Mutations in a nanobody designed against a DUF3293 domain-containing protein

The target is a DUF3293 domain-containing protein from Actinomycetota.

Target sequence: MSQDSTPHLPERPGGAVVLFGEPQIGADGDAWIYLATQITITVEGDQLSASQAVKRLGAPLHLVTAWNPGGERPTDLVNSQNNLLLQETLMEYTNQIWLAVGRDADSPHQEDGFAFAGVDRATAIAIGEEYRQVAIFELTEAQQIVLSCDSTWAVARPIP

Starting nanobody, numbered sequentially like the target: QVQLQESGGGLVQAGGSLRLSCAASGSKFRRYIMGWYRQAPGKQRELVAVIGQVEAAYADSVKGRFTISRDNAKNTVYLQMDSLRPEDTAVYYCNAIPRRRRPREYWGQGTQVTVSS

This is the structural model for those sequences.
């Protein structure tokens, strides 16, 4: 069924594709909502978009947050505590780590996290799972990719 | 195992200052994420401030008034509390989380802070 459109996916971001699996749509943890996230990465004080960060730092980049584990909504301070633990975890794998923020296009909601390089996809997914995240980001020269932490689906759009 | 001992609590008038200390046992102190919690009578324990290797974060209710710091050579974390308010009255607990042993946490016995109006 290579050309069977998914007509029940009418609100996906422009240019978005399903890379594999059956992403969750239309509920909390909606894959298109994750994919629409606006990413900013801070490099030496400069606030970069996803594509700017890849051009400057190389691909792939992975992004993980420790905010809101398991879909819970703890206080911002508890989320910050979780991110300090995540940062310590990342430092065991790489010293190429940058602050990152993911924001909803339609709300003031944002989540702090980290972009990092020098870590393969499988390891980045495992780190996201350790911090009870539904999904992580991978940035390539061409795409912003959302990878489920249970490795059952992935979606992508052109890198913004 | 790590053991934590708080000190520096006491009675202070509103607007005053106190400095809490938390001494930790063990040579691996710099690997812990350190935090201060407080528990007022009849309320749940709440995180007040947290510090990793360098970076710190604070509850909104204490930002600008409290400062967390650590001295890895002395295995000690501090909470400088300025511009104290009666609402800050609580037992303050030090806590340590080793990154490798989440969710295992270590807690001190607590130190009472009482802020009179």

All structures and binding effects described here are computed predictions, not experimental measurements.

Trial 1. The binder mutations A57V in CDR2 and I97F and R100Y in CDR3 are together predicted to weaken binding relative to the starting design. Beforehand, A57 grazes target L77 and S80, I97 packs against target Q81 and L85, and R100 forms a salt bridge with target E92. The variant has no reliable pose, so its contacts are unknown. Tyrosine cannot supply the charge of arginine, and phenylalanine may crowd the space that isoleucine fills, but the effect cannot be assigned to any one mutation. The starting design remains the incumbent, the best design so far.

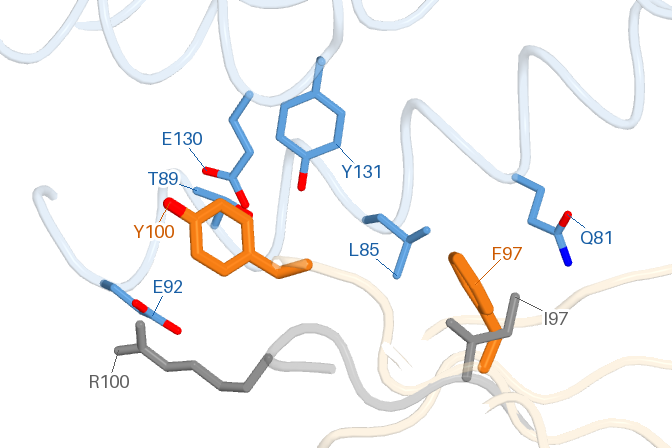
R100Y and I97F overlaid on the earlier pose near target Q81, L85 and E92, with old side chains gray, new ones orange and target residues blue. These views use one predicted model apiece and draw its polar contacts as dashes; only those that persist from model to model count as bonds in the text.

Trial 2. N95Y, at the base of the binder's CDR3, is predicted to be harmful. The asparagine makes only marginal contact with target Q81, and the tyrosine variant cannot be placed on the target with confidence. Binder L47, V50 and I97 already pack around Q81, so an added aromatic ring may compete with them for room. The asparagine is retained.

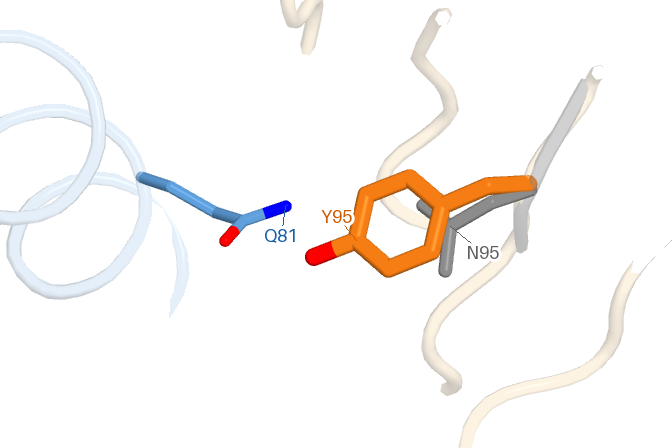
N95Y overlaid on the earlier pose, with target Q81.

Trial 3. With E55K in the binder's CDR2, predicted binding is weaker. The glutamate lies at the edge of the interface, brushing target L84 and Q87, and no dependable pose emerges for the lysine variant. Neither of these target residues is charged, and such light contacts do not explain the cost of reversing the charge. The incumbent stands.

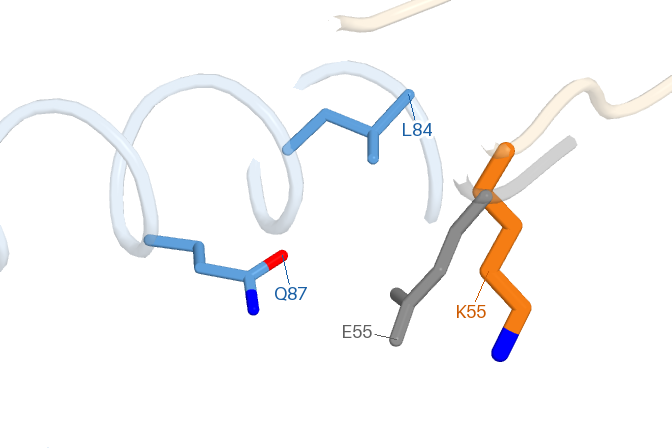
E55K beside target L84 and Q87.

Trial 4. The CDR2 combination A57Q, Y58S and A59D is predicted to be harmless, with no clear benefit. Where binder A57 only skims the target, Q57 packs against target L77 and hydrogen-bonds to target S80. Binder positions 58 and 59 stay in slight contact with L77. Elsewhere, binder V50 gains packing on L77, binder P103 gains packing on target L85, and binder Q53 forms a hydrogen bond to target E88. Additional contacts therefore need not improve the prediction, although opposing effects among the mutations cannot be excluded. None is carried forward.

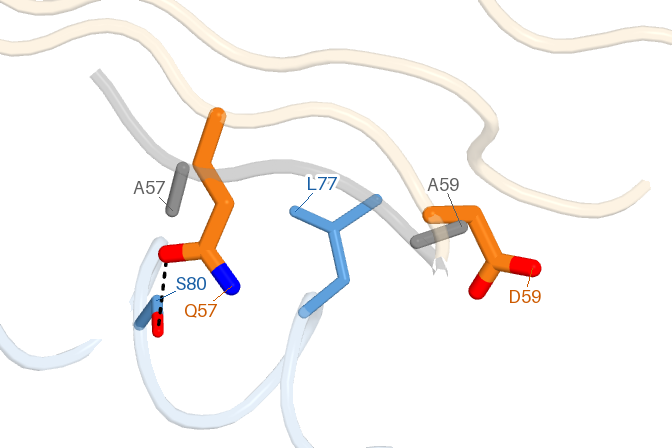
A57Q and A59D near target L77 and S80.

Trial 5. A57F alone is predicted to strengthen binding. The binder's alanine scarcely reaches target L77 and S80, whereas phenylalanine packs against target S80 and L84. These residues lie about one helical turn apart, and the flat ring plausibly covers the surface between them, shielding the leucine from water. The hydrogen bond from binder Q53 to target E88 also appears. The A57F variant becomes the incumbent.

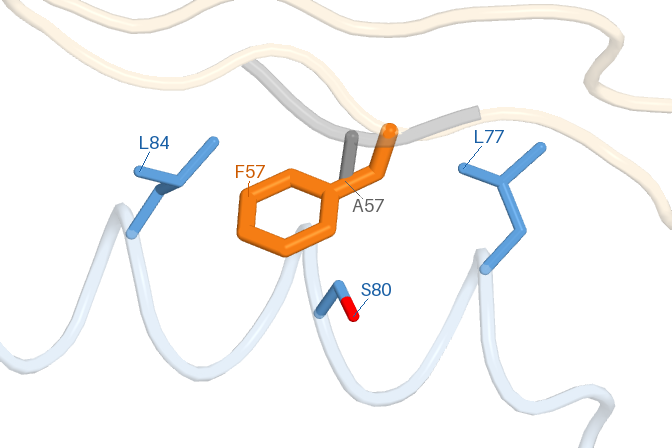
A57F with target L77, S80 and L84.

Trial 6. Predicted binding is essentially unchanged by I97V in the binder's CDR3. In the incumbent, I97 packs against target L85, and valine preserves that contact. Both side chains are hydrophobic and branched close to the backbone, so the extra carbon of isoleucine seems dispensable. With no advantage to the change, I97 is kept.

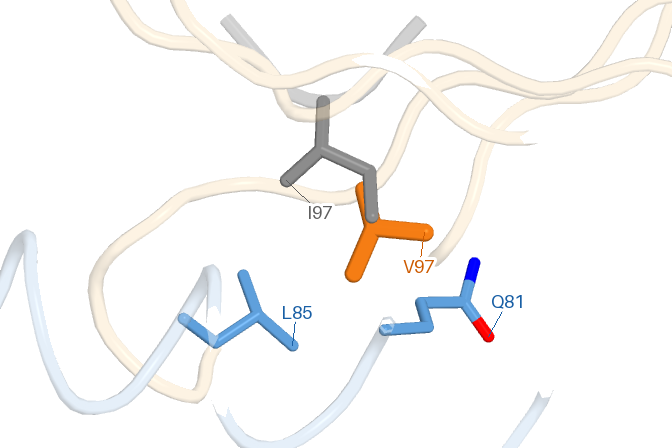
I97V next to target Q81 and L85.

Trial 7. F57L in the binder's CDR2 is predicted to be very harmful. It removes the ring that lies against target S80 and L84, and the resulting complex has no trustworthy pose. Leucine is also hydrophobic, but it is branched and offers no flat face, which suggests that shape matters here as well as hydrophobicity. F57 stays.

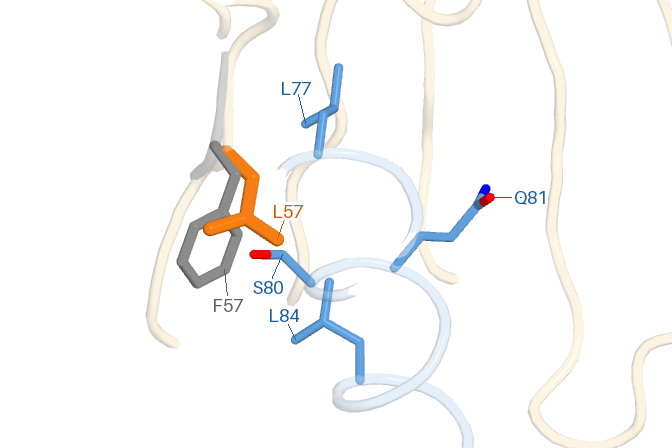
F57L overlaid on the earlier pose, with target L77, S80, Q81 and L84.

Trial 8. The CDR2 mutation Q53N is predicted to weaken binding. Binder Q53 hydrogen-bonds to target E88, while N53 makes only glancing contact with it. Asparagine carries the same amide on a side chain one methylene shorter, so the likely cause is insufficient reach to the carboxylate. The incumbent keeps its glutamine.

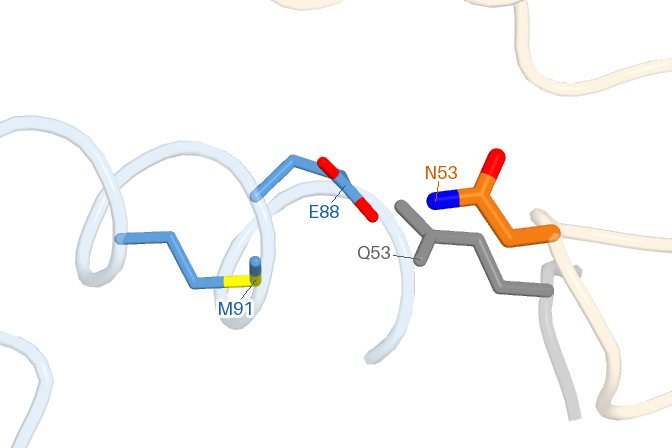
Q53N near target E88 and M91.

Trial 9. Predicted binding is weaker with I51A, also in the binder's CDR2. Position 51 has minimal contact with target L84 before and after, yet the hydrogen bond between binder Q53 and target E88 disappears. In nanobodies this isoleucine usually points into the domain's own core. Truncating it may loosen the support for CDR2 and so displace Q53 indirectly. The mutation is not adopted.

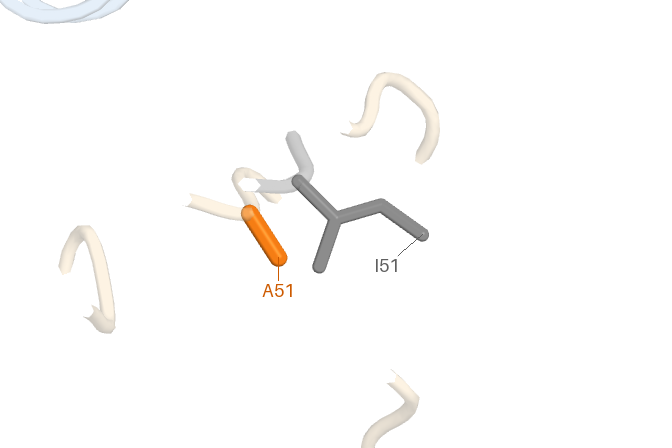
I51A, with no target residue close enough to be drawn.

Trial 10. V50A, at the start of the binder's CDR2, is predicted to weaken binding greatly. The valine packs against target Q81 and L84 in the middle of the contact surface, and with alanine the binder has no well-defined placement. Removing the branches of valine probably leaves a gap over the target helix and reduces the burial of L84. V50 is retained.

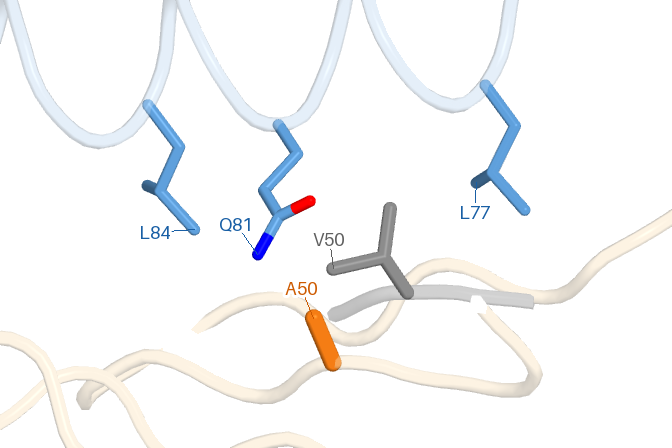
V50A facing target L77, Q81 and L84.

Trial 11. With Q53Y in the binder's CDR2, predicted binding is much weaker. The glutamine that hydrogen-bonds to target E88 is lost, and the variant's pose is too uncertain for new contacts to be assigned. Tyrosine can donate a hydrogen bond, but only from the far end of a bulky, rigid ring. Taken with Q53N, this suggests that the site suits a flexible donor of glutamine's length. The incumbent is unchanged.

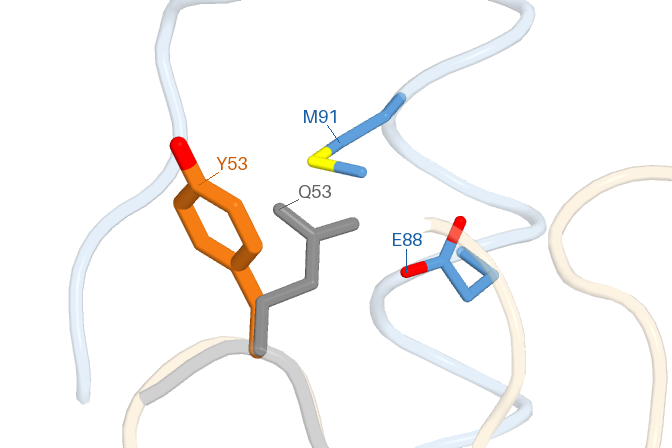
Q53Y overlaid on the earlier pose, near target E88 and M91.

Trial 12. N95R in the binder's CDR3 is predicted to be highly harmful. The small asparagine sits just within reach of target Q81, and the arginine variant yields no reliable complex. As with tyrosine, added bulk may disturb the packing around Q81. Arginine would also bring a charge next to a target residue that cannot neutralize it. N95 stays in place.

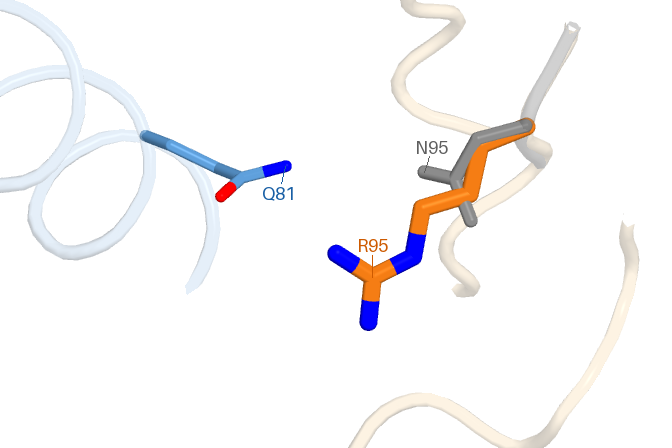
N95R overlaid on the earlier pose, with target Q81.

Trial 13. I33V in the binder's CDR1 is predicted to strengthen binding greatly. Valine packs against target L84 and L85, as isoleucine does, and binder R31 gains a salt bridge with target E92. One interpretation is that the smaller side chain lets CDR1 settle more favorably against the helix, bringing R31 within range. The same substitution makes little difference at position 97, so the benefit appears to depend on the local fit. The new incumbent carries I33V and A57F.

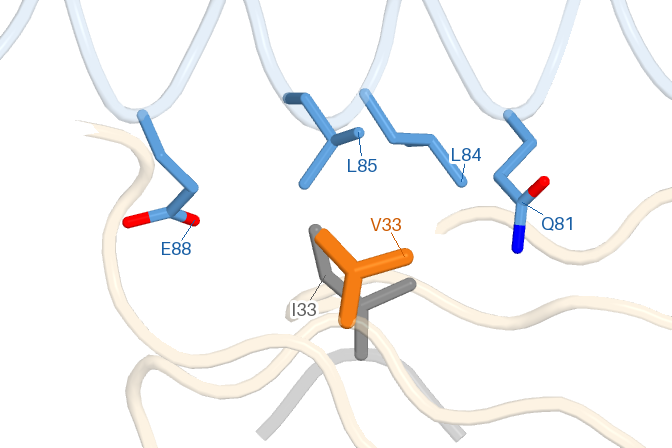
I33V among target Q81, L84, L85 and E88.

Trial 14. G52S, V54Y and E55G, introduced together in the binder's CDR2, are predicted to be helpful. S52 packs against target L84, which the glycine hardly reaches. Y54 lies against target Q87 and E88, whereas the valine has no consistent target contact. Position 55 remains only loosely in touch with L84. The serine and tyrosine plausibly extend the covered surface of the helix, while glycine may ease the loop's turn and removes a negative charge from a loop that faces target E88. Their separate contributions are unresolved, and all three enter the incumbent.

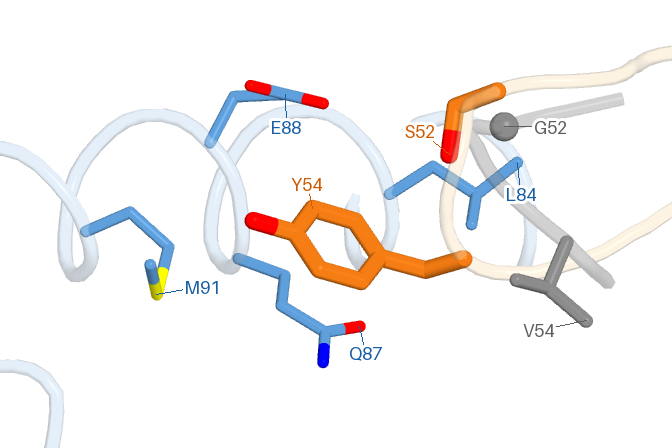
V54Y and G52S with target L84, Q87, E88 and M91.

Trial 15. R102D in the binder's CDR3 leaves predicted binding about the same. Neither arginine nor aspartate makes a persistent contact with the target, which probably explains why the charge reversal is tolerated. Binder R99 loses its packing against target T89 without evident cost. The incumbent retains R102.

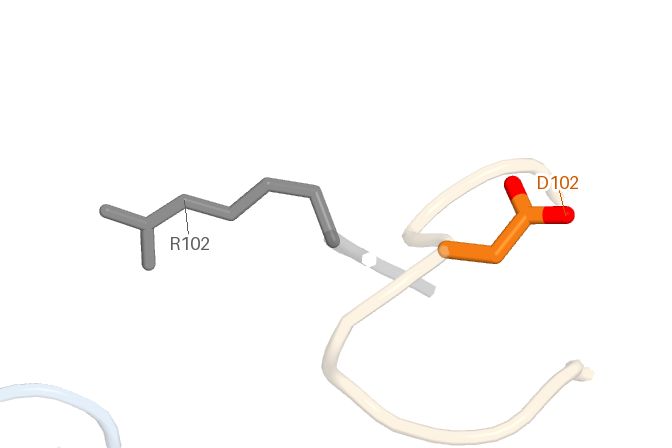
R102D, with the earlier binder overlaid on the new pose and no target residue close enough to be drawn.

Trial 16. R99P, also in the binder's CDR3, is predicted to be harmless but brings no gain. The arginine packs against target E88, T89 and E92, hydrogen-bonds to T89, and forms salt bridges with E92 and target E130. Proline keeps only a faint contact with E92, so the contacts do not account for the outcome. Exposed salt bridges may contribute little once the cost of shedding water is paid, or proline may compensate by stiffening the loop. R99 is kept.

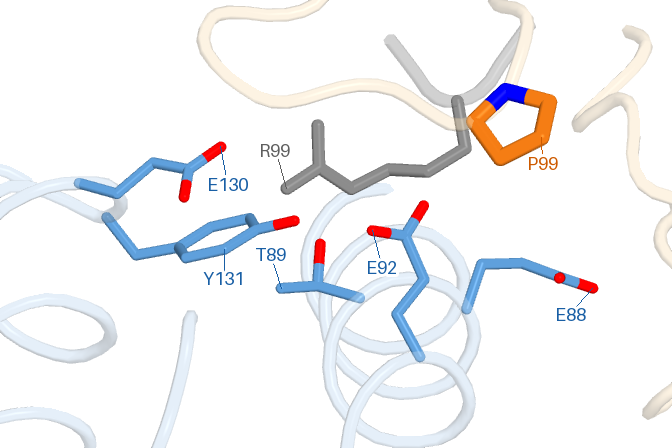
R99P near target E88, T89, E92 and E130.

Trial 17. Predicted binding is far weaker with F57W in the binder's CDR2. The phenylalanine packs against target S80 and L84, but the tryptophan variant finds no convincing pose. Its fused rings may be too large for the space beside the helix. Since leucine also does poorly, the preference seems to be for the particular size and shape of phenylalanine, which remains in the incumbent.

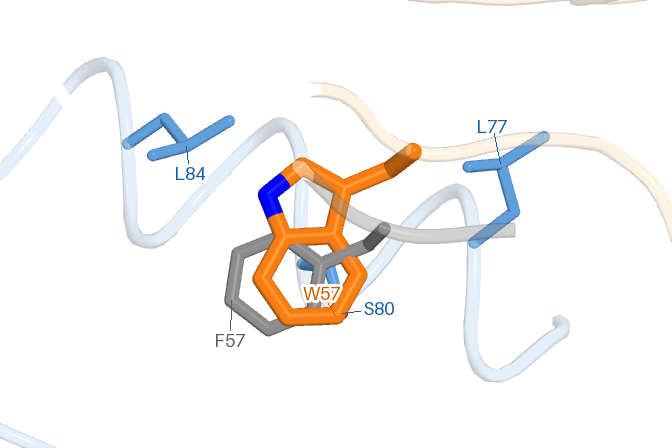
F57W with target L77, S80 and L84.

Trial 18. R31K in the binder's CDR1, combined with N95Y and R99F in CDR3, is predicted to weaken binding. R31 forms salt bridges with target E88 and E92 and a hydrogen bond to the E88 backbone, whereas K31 only packs against E88. F99 keeps none of the arginine's contacts around target T89, E92 and E130. Unlike the asparagine, Y95 packs against and hydrogen-bonds to target Q81, but binder Y37 loses its hydrogen bond to Q81 and binder L47 loses its packing there. This exchange fits the crowding inferred from trial 2. Because R99P is tolerated, the changes at positions 31 and 95 are plausible causes, although this variant isolates none of its mutations. The incumbent stands.

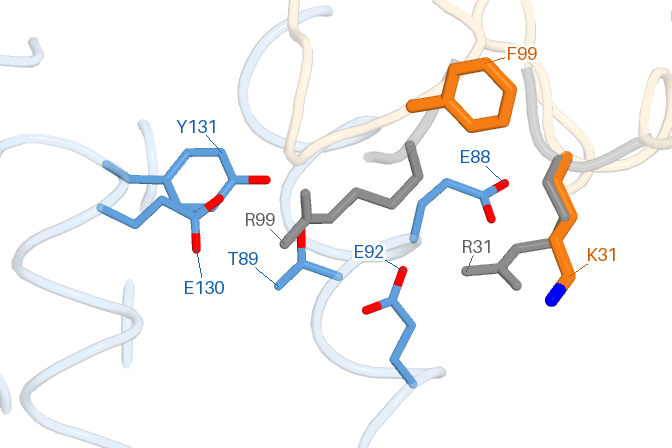
R99F and R31K near target E88, T89, E92 and E130.

The best design overall is the incumbent established in trial 14. It carries I33V, G52S, V54Y, E55G and A57F, has a confidently modelled interface, and is predicted to bind much more strongly than the starting nanobody.

Final sequence: QVQLQESGGGLVQAGGSLRLSCAASGSKFRRYVMGWYRQAPGKQRELVAVISQYGAFYADSVKGRFTISRDNAKNTVYLQMDSLRPEDTAVYYCNAIPRRRRPREYWGQGTQVTVSS

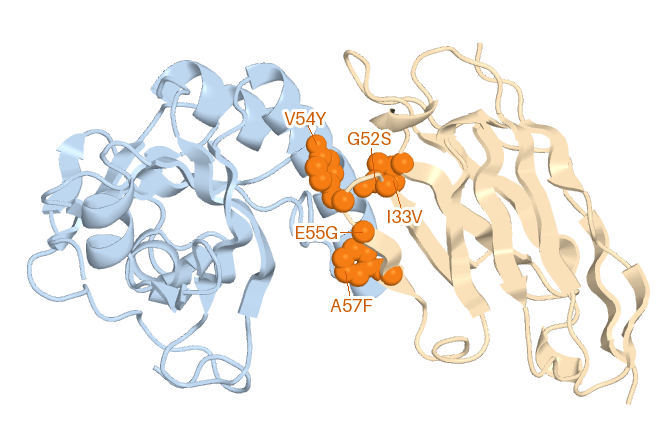
The whole final complex, with the target pale blue, the binder pale orange and side chains that differ from the start as orange spheres.

For this target, the predictions favor a binder that follows the helical surface from L77 to E92 with closely fitted hydrophobic side chains. Around target L84 and L85, they favor valine over isoleucine at binder position 33, valine over alanine at 50, and phenylalanine at 57, with either isoleucine or valine at 97. Binder framework residue L47 covers target L77, V78 and Q81, and binder Y37 hydrogen-bonds to Q81. Binder S52 and Y54, favored as a group with G55, extend the packing along target L84, Q87 and E88.

At the acidic end of the helix, the favored design offers hydrogen-bond donors and positive charge. Binder Q53 has the reach for target E88, and binder R31 pairs with both E88 and E92, although R31 is never tested alone. Binder R99 engages target E92 and E130 but can give way to proline with little predicted effect, and binder position 102 tolerates either charge.

On the binder, the predictions argue against tyrosine or arginine at 95, leucine or tryptophan at 57, asparagine or tyrosine at 53, lysine at 55, and alanine at 50 or 51. Overall they favor side chains sized to the helix surface over those that merely add bulk or contacts.